# Reading a nanobody's grip on a ferredoxin, one mutation at a time

The surface in question is a shallow patch where helical stretches of the target meet the loops beside them. Greasy side chains sit there among small polar ones, with exposed loop backbone within reach. The target is a ferredoxin from candidate division MSBL1, and the binder is a nanobody, a single antibody domain that reaches its target mainly through three loops, CDR1, CDR2 and CDR3. Ferredoxins are small proteins that carry electrons using iron–sulfur clusters.

Structures and outcomes alike are computed: each result below is a forecast of how binding shifts, and nobody has measured it. Whether any of these designs really binds is unknown.

Target sequence: MAEVSIDQDTCTGCGTCAALCGDVFEIGSAGKAQLVEEYQGDDPASGTVPDDIGCTQTGADSCPVNAITVE

Starting binder sequence: EVQLVESGGGLVQPGGSLRLSCAASGVKYVPYLAGWFRQAPGKGREFVATHLRRSDGYRTNYADSVKGRFTISRDNAGNSVYLQMNSLRAEDTAVYYCLFIERLDGDYYDFAFYWGQGTQVTVSS

Backbone model:
């Protein structure tokens, strides 16, 4: 399991993370990146993702403003 | 208008090789990202390889299932992206799609996403 967090204040809403890894990331109603509901913790911007999805880090790395952290 | 044309797919035996090409026309800038995805029958589209342009250089990422076997590259102008596929397996059978992401502004708000029509790769004895 990997811990994923998204700094939605920093996020520009560009959509690159969702394009690369739609299994994990989506653009929410406020125009900011969030986790798909299945992986959300207490809020849409953080949670845990199974390691076997395979695209989580690639989606995070695509963020031009580095708003997404995968630990 | 940006158009992407994939080529290089086909039927190949396990252990064989193919080289996919994706040519872009109409782009104004070197793409922020060029990549390959694939979709096997009855499955979702999955990430294969990306070539990402960042300010400190280029970065490549590969799906774990293809690491060591597939190599993504671009030409010097950035208008074409290639996927060299070696040691092919039956599980690599899929329609392969190229993706280009073009940055439209300097503040990272507007990006354009372009997908190709796909090229079939079939690995079968």
């Amino acid at each position: 399991m990997a811990e994923v967090s998204i700094d939605q204040d920093t996020c520009t809403g560009c959509g690159t993370c969702a394009a690369l890894c739609g299994d994990v990331f989506e653009i929410g109603s406020a125009g900011k990146a969030q986790l798909v509901e299945e992986y959300q913790g207490d809020d849409p911007a953080s949670g845990t993702v199974p390691d076997d999805i395979g695209c989580t880090q690639t989606g995070a790395d695509s963020c031009p403003v580095n708003a997404i952290t995968v630990e | 208008e940006v158009q992407l044309v994939e080529s290089g797919g086909g039927l190949v035996q396990p252990g064989g090789s193919l080289r996919l090409s994706c040519a872009a026309s109409g782009v104004k800038y070197v793409p922020y990202l060029a990549g390959w995805f694939r979709q096997a029958p009855g499955k979702g589209r999955e990430f294969v390889a990306t070539h990402l342009r960042r300010s400190d250089g280029y970065r490549t990422n590969y799906a774990d299932s293809v690491k060591g076997r597939f190599t993504i590259s671009r030409d010097n102008a950035g208008n074409s992206v290639y996927l060299q596929m070696n040691s092919l397996r039956a599980e690599d059978t899929a329609v392969y799609y190229c993706l280009f992401i073009e940055r439209l502004d300097g503040d990272y708000y507007d990006f354009a996403f372009y997908w190709g029509q796909g090229t079939q790769v079939t690995v079968s004895s």

Residues are numbered in order along each chain, not by an antibody numbering scheme.

In the starting model, CDR3 covers much of the patch. The binder's Tyr108 hydrogen-bonds through its backbone to the target's Thr12 and rests on Pro64 and Val65. Phe111 sits against Cys14, Thr16 and Pro64, Phe113 against Gly15, Thr16 and Ala19, Tyr109 against Thr12, and Ile101 against Thr16. From CDR1, Tyr32 hydrogen-bonds to the backbone of Ser62 and packs against Pro64, while Leu33 meets Leu20. In CDR2, the side chain of Arg54 hydrogen-bonds to the backbone of Asp61 and Cys63, and to Asn66. The framework adds Phe37 on Leu20, Phe47 on Cys55 and Thr58, and Asn61 on Thr58.

Each design below is compared with the running best, which at first is this starting binder.

## Proline in place of Tyr108

Given proline in place of Tyr108, the variant is expected to fall far short of the running best in binding the target. Tyr108 is the CDR3 residue that holds Thr12 through its backbone and covers Pro64 and Val65. With proline there, the model settles on no trustworthy placement, so no new contacts can be read. A likely factor is the loss of the aromatic ring that lay on those two greasy residues. The starting binder remains the running best.

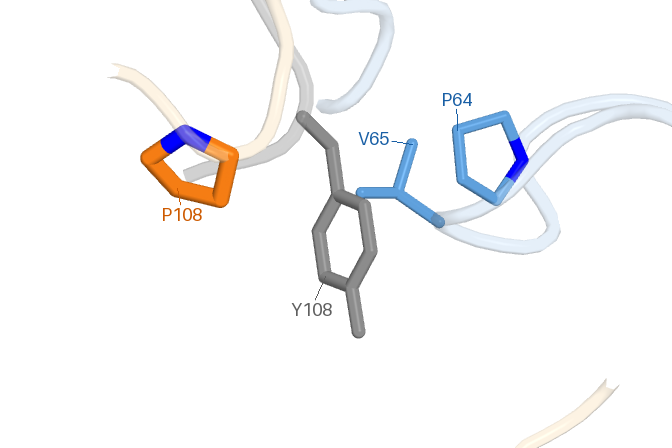
Proline (orange) in place of Tyr108 (gray), laid onto the earlier design's pose, with the target's Pro64 and Val65 in blue. Throughout, dashed lines are the polar contacts of just the one model drawn; the text counts only contacts that most of the models share.

## Lysine in place of Arg54, proline in place of Tyr108

The modelled complex between the target and the variant with lysine in place of Arg54 and proline in place of Tyr108 is predicted to bind much less tightly than the running best. Arg54 is the CDR2 residue that reaches the backbone of Asp61 and Cys63, and Asn66. Lysine keeps its positive charge, but the pose is too uncertain to show whether it keeps those bonds. Since the proline alone is already predicted to cost a great deal, this pair says little about the lysine. The running best is unchanged.

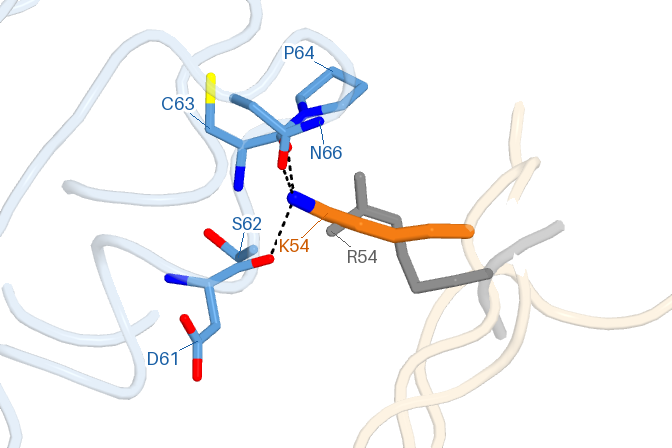
Lysine in place of Arg54, near the target's Asp61, Ser62, Cys63, Pro64 and Asn66.

## Asparagine in place of Tyr108, glycine in place of Phe111

If we introduce asparagine in place of Tyr108 and glycine in place of Phe111, what we will see, according to the model, is far looser binding. Both sites are in CDR3, and in the running best both side chains lean on Pro64. The variant has no reliable pose. Both mutations remove an aromatic ring from a greasy part of the target, which probably hurts, though the pair cannot say which loss matters more. The starting binder still leads.

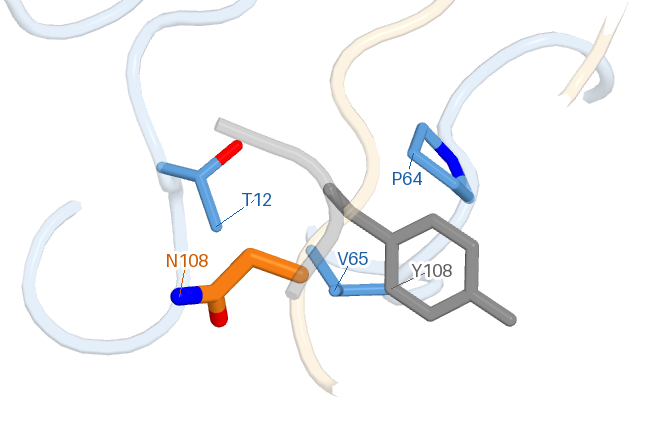
Asparagine in place of Tyr108, near the target's Thr12, Pro64 and Val65.

## Isoleucine in place of Leu52, aspartate in place of Arg53, lysine in place of Arg54

Against the running best, isoleucine in place of Leu52, aspartate in place of Arg53 and lysine in place of Arg54 likely win on binding, by the model's estimate. All three sit in CDR2. Leu52 has only marginal contact with the target's Asp61 and Ser62, whereas Ile52 packs against both. Lys54 makes the same hydrogen bonds as Arg54, and position 53 touches nothing before or after.

Nearby, the binder's Thr50 gains a hydrogen bond to Thr58, Arg59 packs on the target's Asp61, and the binder's Asn61 hydrogen-bonds to that same aspartate. The fuller CDR2 contact plausibly explains the gain, but the three mutations arrive together and none can claim it alone. This design becomes the running best.

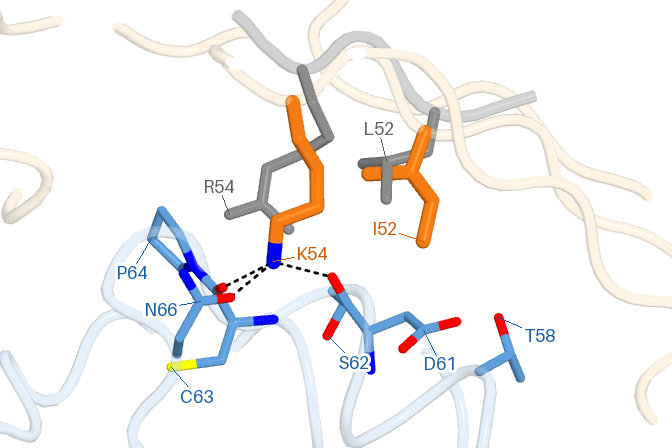
Isoleucine in place of Leu52 and lysine in place of Arg54, near the target's Thr58, Asp61, Ser62, Cys63, Pro64 and Asn66.

## Phenylalanine in place of Leu33 and Thr50, methionine in place of Tyr108

For phenylalanine in place of both Leu33 and Thr50, with methionine in place of Tyr108, the model expects binding to fall sharply. Leu33 in CDR1 and Thr50 in CDR2 both pack on the target's Leu20, and Thr50 also hydrogen-bonds to Thr58. No dependable pose emerges. Phenylalanine is bulkier than either residue it replaces and cannot make threonine's side-chain hydrogen bond, so crowding and a lost bond are both plausible. Methionine, though greasy, has no ring to offer at 108. The three effects cannot be separated, and the running best stays.

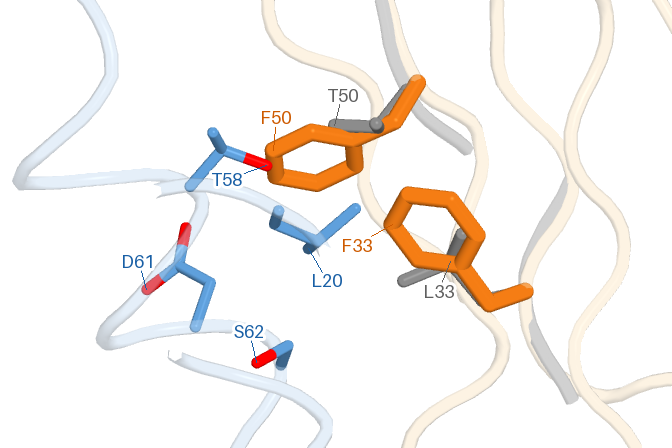
Phenylalanine in place of Leu33 and Thr50, laid onto the earlier design's pose, near the target's Leu20, Thr58, Asp61 and Ser62.

## Proline in place of Lys54 and Tyr108

Relative to the running best, proline in place of both Lys54 and Tyr108 probably binds much worse, as modelled. Lys54 had kept the hydrogen bonds to the backbone of Asp61 and Cys63, and to Asn66. Proline's side chain has neither a charge nor a hydrogen-bonding group, so it cannot replace them. The pose is again unresolved, and the change at 108 clouds the verdict on 54. Nothing is carried forward.

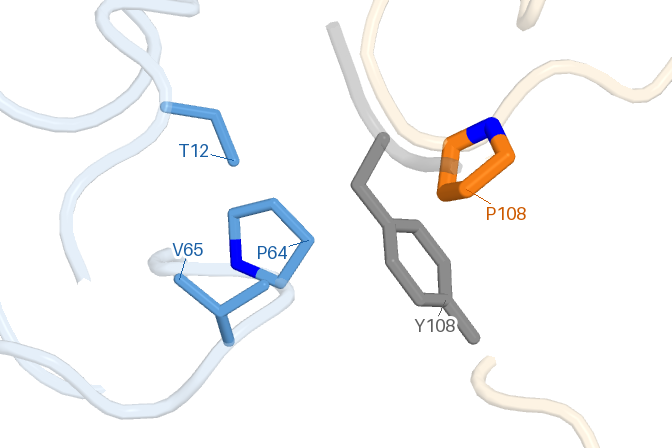
Proline in place of Tyr108, near the target's Thr12, Pro64 and Val65.

## Glycine in place of Ala112

Given glycine in place of Ala112, the variant is expected to surpass the running best in binding the target. Ala112 lies in CDR3 between Phe111 and Phe113, two residues that do touch the target, yet it makes no lasting contact itself. Neither does Gly112, and no other contact changes. The contacts therefore leave this predicted gain unexplained. The glycine is carried forward in the new running best.

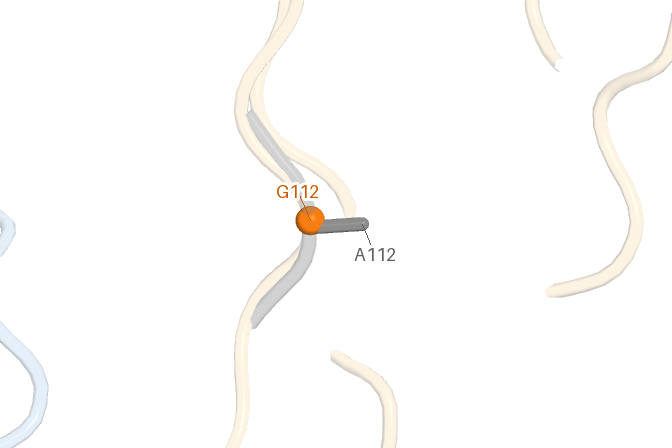
Glycine in place of Ala112, with no target residue close enough to be drawn.

## Asparagine in place of Thr50, lysine in place of Ile52, tyrosine in place of Phe111

The complex between the target and the variant with asparagine in place of Thr50, lysine in place of Ile52 and tyrosine in place of Phe111 is predicted to bind far less tightly than the running best. Thr50 touches Leu20 and Thr58, Ile52 packs on Asp61 and Ser62, and Phe111 covers Cys14, Thr16 and Pro64. The model cannot place the variant with confidence. All three mutations add polarity where the running best makes packing contacts, a plausible common cost, but their shares are unknown. The running best holds its place.

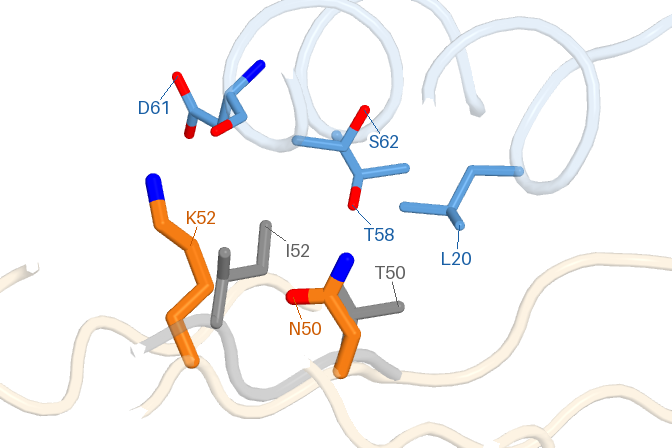
Asparagine in place of Thr50 and lysine in place of Ile52, laid onto the earlier design's pose, near the target's Leu20, Thr58, Asp61 and Ser62.

## Proline in place of Tyr108, on the updated binder

If we introduce proline in place of Tyr108 in the current running best, what we will see is much looser binding, the model predicts. This time the contacts are readable. Pro108 has no lasting contact with the target: the backbone hydrogen bond to Thr12 is gone, and so is the packing on Pro64 and Val65. Thr50, over in CDR2, also loses its contact with Leu20. Proline is smaller than tyrosine and has no aromatic ring, which fits the lost packing. The running best does not change.

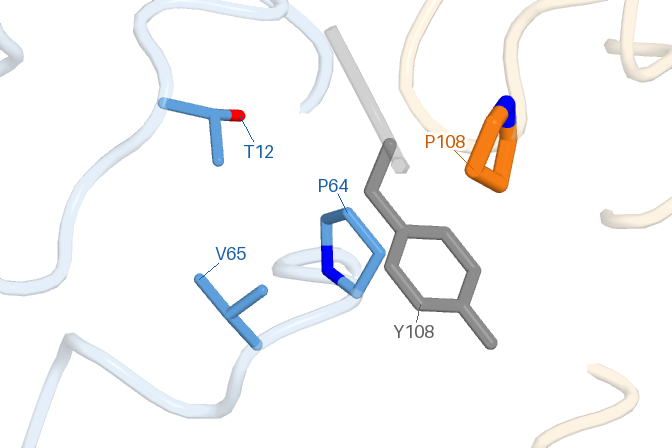
Proline in place of Tyr108 in the updated binder, near the target's Thr12, Pro64 and Val65.

## Threonine in place of Lys28, glycine in place of Lys54, proline in place of Tyr108

Against the running best, threonine in place of Lys28, glycine in place of Lys54 and proline in place of Tyr108 likely lose heavily on binding, in the model's view. Lys28, in CDR1, makes no steady contact to begin with. Glycine has no side chain with which to make the hydrogen bonds of Lys54, and proline at 108 is costly even alone. With no convincing pose, the share due to each stays open. The running best stands.

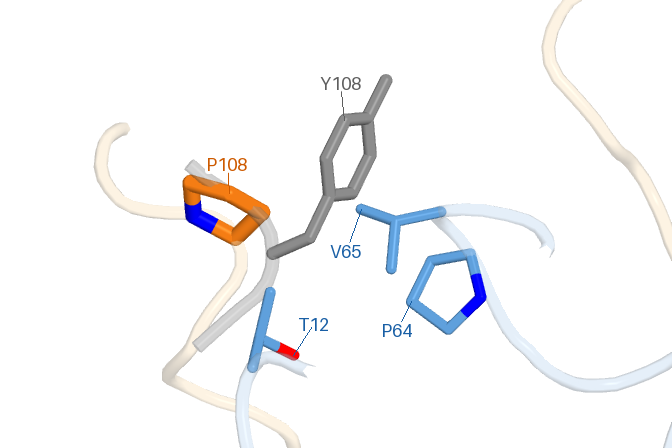
Proline in place of Tyr108, near the target's Thr12, Pro64 and Val65.

## Phenylalanine in place of Leu33, valine in place of Ile101, threonine in place of Tyr109

For phenylalanine in place of Leu33, valine in place of Ile101 and threonine in place of Tyr109, the model expects binding to fall by a wide margin. Phe33 still packs on Leu20, but Val101 only grazes Thr16, and Thr109 loses the contact Tyr109 had with Thr12. Tyr32 no longer packs on Ser62 and Pro64, and Thr50 leaves Leu20. New packing by Phe47 on Gly54 and by Thr50 on Thr58 does not make up for this. The two CDR3 replacements are smaller than the originals, which fits their weaker reach. The running best is kept.

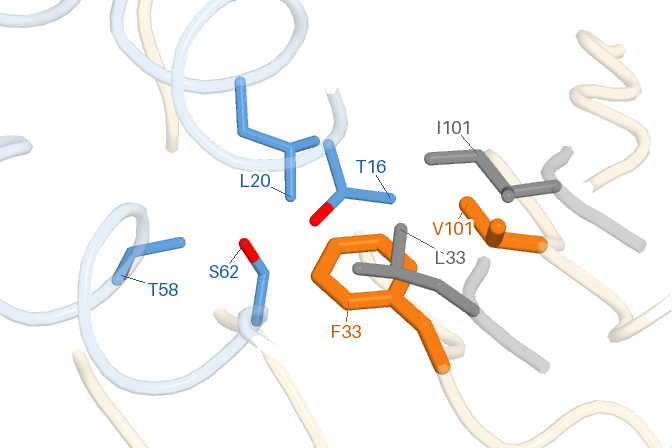
Phenylalanine in place of Leu33 and valine in place of Ile101, near the target's Thr16, Leu20, Thr58 and Ser62.

## Glutamine in place of Tyr32

Relative to the running best, glutamine in place of Tyr32 probably binds far worse, on the model's reckoning. Tyr32 does two jobs from CDR1: its side chain hydrogen-bonds to the backbone of Ser62, and it packs on Ser62 and Pro64. Gln32 does neither. Glutamine is polar enough to hydrogen-bond, but it lacks an aromatic ring to lie on Pro64, which may be why it finds no foothold. Tyr32 stays.

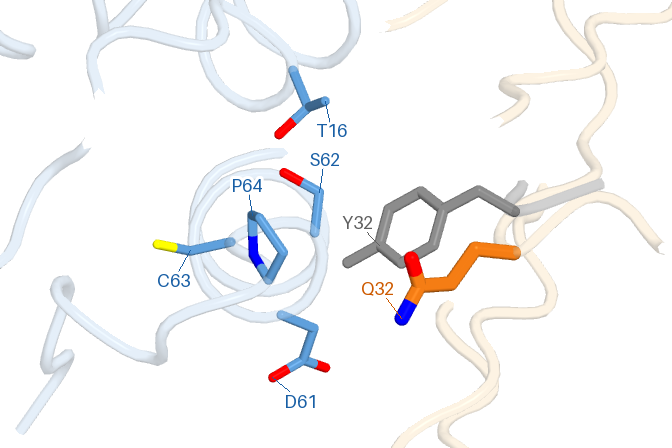
Glutamine in place of Tyr32, near the target's Thr16, Asp61, Ser62, Cys63 and Pro64.

## Alanine in place of Leu33, proline in place of Tyr108

Given alanine in place of Leu33 and proline in place of Tyr108, the variant is expected to fall short of the running best in binding the target, though by less than with the proline alone. Ala33 no longer reaches Leu20, and Pro108 again loses Thr12, Pro64 and Val65. Tyr32 also leaves Pro64. In return, Ile52 packs on Leu20, Phe47 on Gly54 and Tyr109 on Pro64. These new contacts may soften the loss. The running best is unchanged.

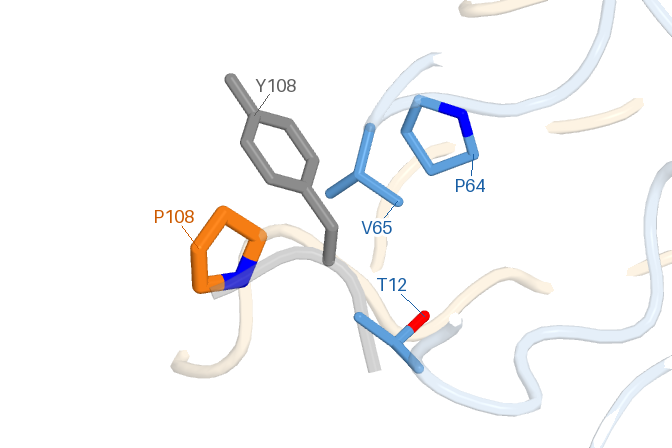
Proline in place of Tyr108, near the target's Thr12, Pro64 and Val65.

## Threonine in place of Lys28, alanine in place of Leu33

The complex between the target and the variant with threonine in place of Lys28 and alanine in place of Leu33 is predicted to bind more tightly than the running best. Position 28 touches nothing before or after, and Ala33 gives up the contact with Leu20. Ile52 now packs on Leu20 instead, Phe47 on Gly54, and the binder's Asn61 on Gln57. The smaller alanine may leave room for this rearrangement, since the first two contacts also appeared when alanine was paired with Pro108. The two mutations are not separated here. Both go forward in the new running best.

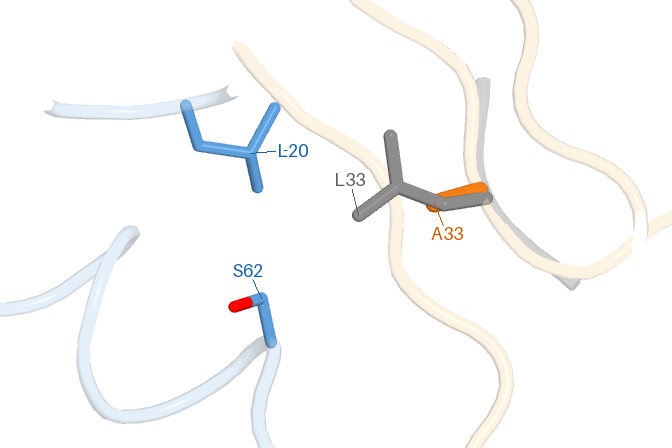
Alanine in place of Leu33, near the target's Leu20 and Ser62.

## Valine in place of Phe111

If we introduce valine in place of Phe111, what we will see, by prediction, is far looser binding. Val111 still packs on Cys14 and Thr16 but no longer reaches Pro64. The losses spread: Tyr32 leaves Pro64, Ile52 leaves Leu20, and Tyr108 loses its backbone hydrogen bond to Thr12. Valine is smaller than phenylalanine and has no ring, so it probably fills this site too poorly to support its neighbors. Phe111 is retained.

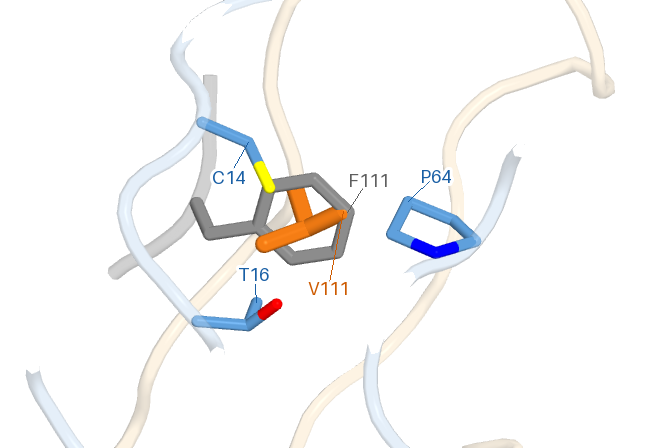
Valine in place of Phe111, near the target's Cys14, Thr16 and Pro64.

## Leucine in place of Ile52

Against the running best, leucine in place of Ile52 likely loses on binding, and the predicted loss is large. Leu52 keeps its packing on Asp61 and Ser62 but gives up Leu20. The binder's Asn61 gains a hydrogen bond to Thr58 while losing its packing on Gln57 and its hydrogen bond to the target's Asp61. Leucine and isoleucine are equally greasy and equal in size, so the difference probably lies in where the side chain branches. Ile52 remains.

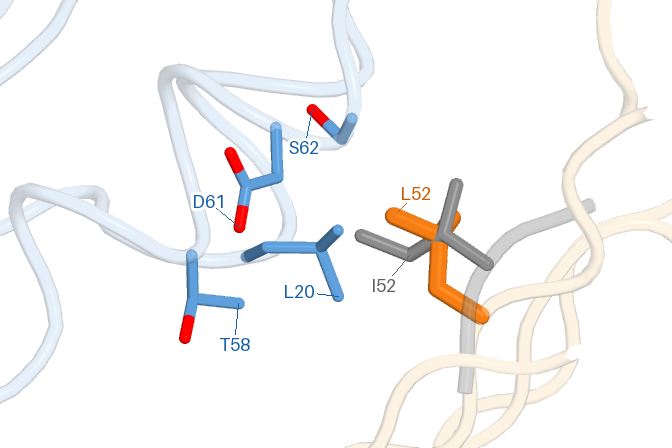
Leucine in place of Ile52, near the target's Leu20, Thr58, Asp61 and Ser62.

## Leucine in place of Ile52, arginine in place of Asp53

For leucine in place of Ile52 and arginine in place of Asp53, the model expects binding to fall steeply. Leu52 again holds Asp61 and Ser62 but not Leu20, and the binder's Asn61 loses Gln57. Arg53 finds no steady contact, just as Asp53 had none. The leucine alone is already predicted to be costly, and the arginine does not rescue it. The running best stays put.

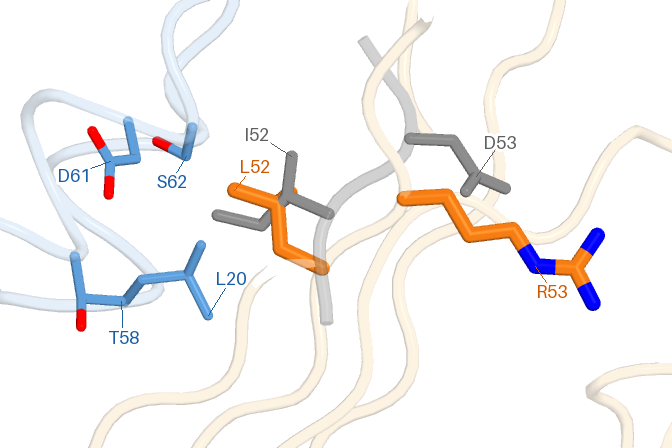
Leucine in place of Ile52 and arginine in place of Asp53, near the target's Leu20, Thr58, Asp61 and Ser62.

## Leucine in place of Ile52, lysine in place of Tyr109, tyrosine in place of Phe111

Relative to the running best, leucine in place of Ile52, lysine in place of Tyr109 and tyrosine in place of Phe111 probably bind much worse, the model suggests. The running best has Ile52 on Leu20, Asp61 and Ser62, Tyr109 on Thr12, and Phe111 on Cys14, Thr16 and Pro64. No firm pose shows what becomes of these contacts. Lysine swaps an aromatic ring for a flexible charged chain, a plausible cost, but the leucine is harmful enough in the predictions to blur the rest. The running best is left as it was.

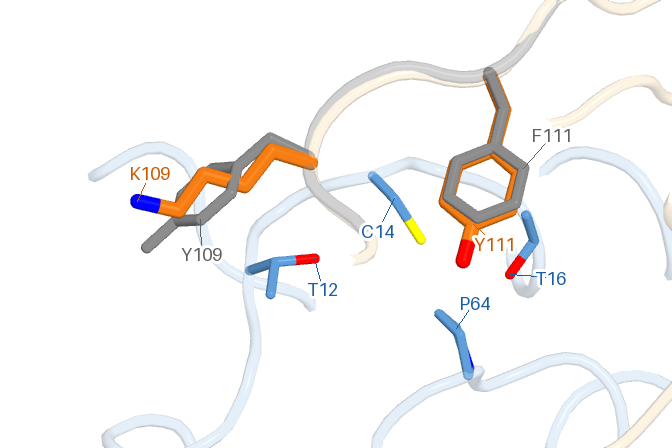
Lysine in place of Tyr109 and tyrosine in place of Phe111, laid onto the earlier design's pose, near the target's Thr12, Cys14, Thr16 and Pro64.

## The best design

The overall best is the design with Thr28, Ala33, Ile52, Asp53, Lys54 and Gly112. It is predicted to bind far better than the starting binder, and the model is confident of its interface.

Final binder sequence: EVQLVESGGGLVQPGGSLRLSCAASGVTYVPYAAGWFRQAPGKGREFVATHIDKSDGYRTNYADSVKGRFTISRDNAGNSVYLQMNSLRAEDTAVYYCLFIERLDGDYYDFGFYWGQGTQVTVSS

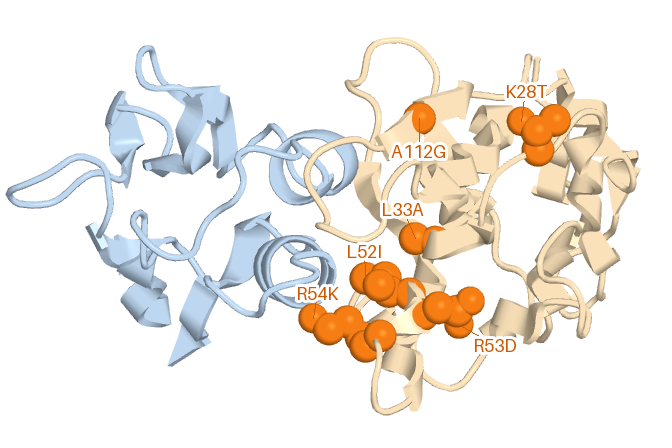
The whole final complex, with the target in pale blue, the binder in pale orange, and the side chains that differ from the start as orange spheres.

## What this target wants from a binder

The predictions favor aromatic side chains around the target's Pro64. Tyrosine at 108 is the clearest case: proline is costly there even alone, and asparagine and methionine appear only in combinations that fail. Tyr32 is favored for joining a ring to a hydrogen bond with the backbone of Ser62, a pairing glutamine does not reproduce. Phenylalanine is favored at 111, where valine alone is too small; glycine and tyrosine also do poorly there, but only alongside other mutations.

In CDR2, the predictions favor isoleucine at 52, which spans Leu20, Asp61 and Ser62. Even leucine is a poor substitute, and lysine fares badly in company. At 54, a long, positively charged side chain suits the backbone of Asp61 and Cys63, and Asn66. Arginine and lysine make the same contacts, while proline and glycine were tried only beside the costly Pro108, so their own effect is unsettled. Threonine at 50 looks worth keeping for Leu20 and Thr58, though its replacements, too, were never tested alone.

At 33, small appears better than large: alanine is in the best design, although it entered with Thr28, and phenylalanine appears only in failing combinations. Glycine at 112 is favored on its own evidence, for reasons the contacts do not show. Asp53 touches nothing, and its value remains open. Ile101 and Tyr109 are sensible to keep, on the weaker evidence of mixed changes. Phe37, Phe47, Asn61 and Phe113 also line the modelled interface, but none was varied.

What to avoid, then, is trading away the rings at 32, 108 and 111, or assuming that a greasy residue of equal size will do at 52. Those are the predictions' firmest warnings, and they remain predictions until someone measures binding.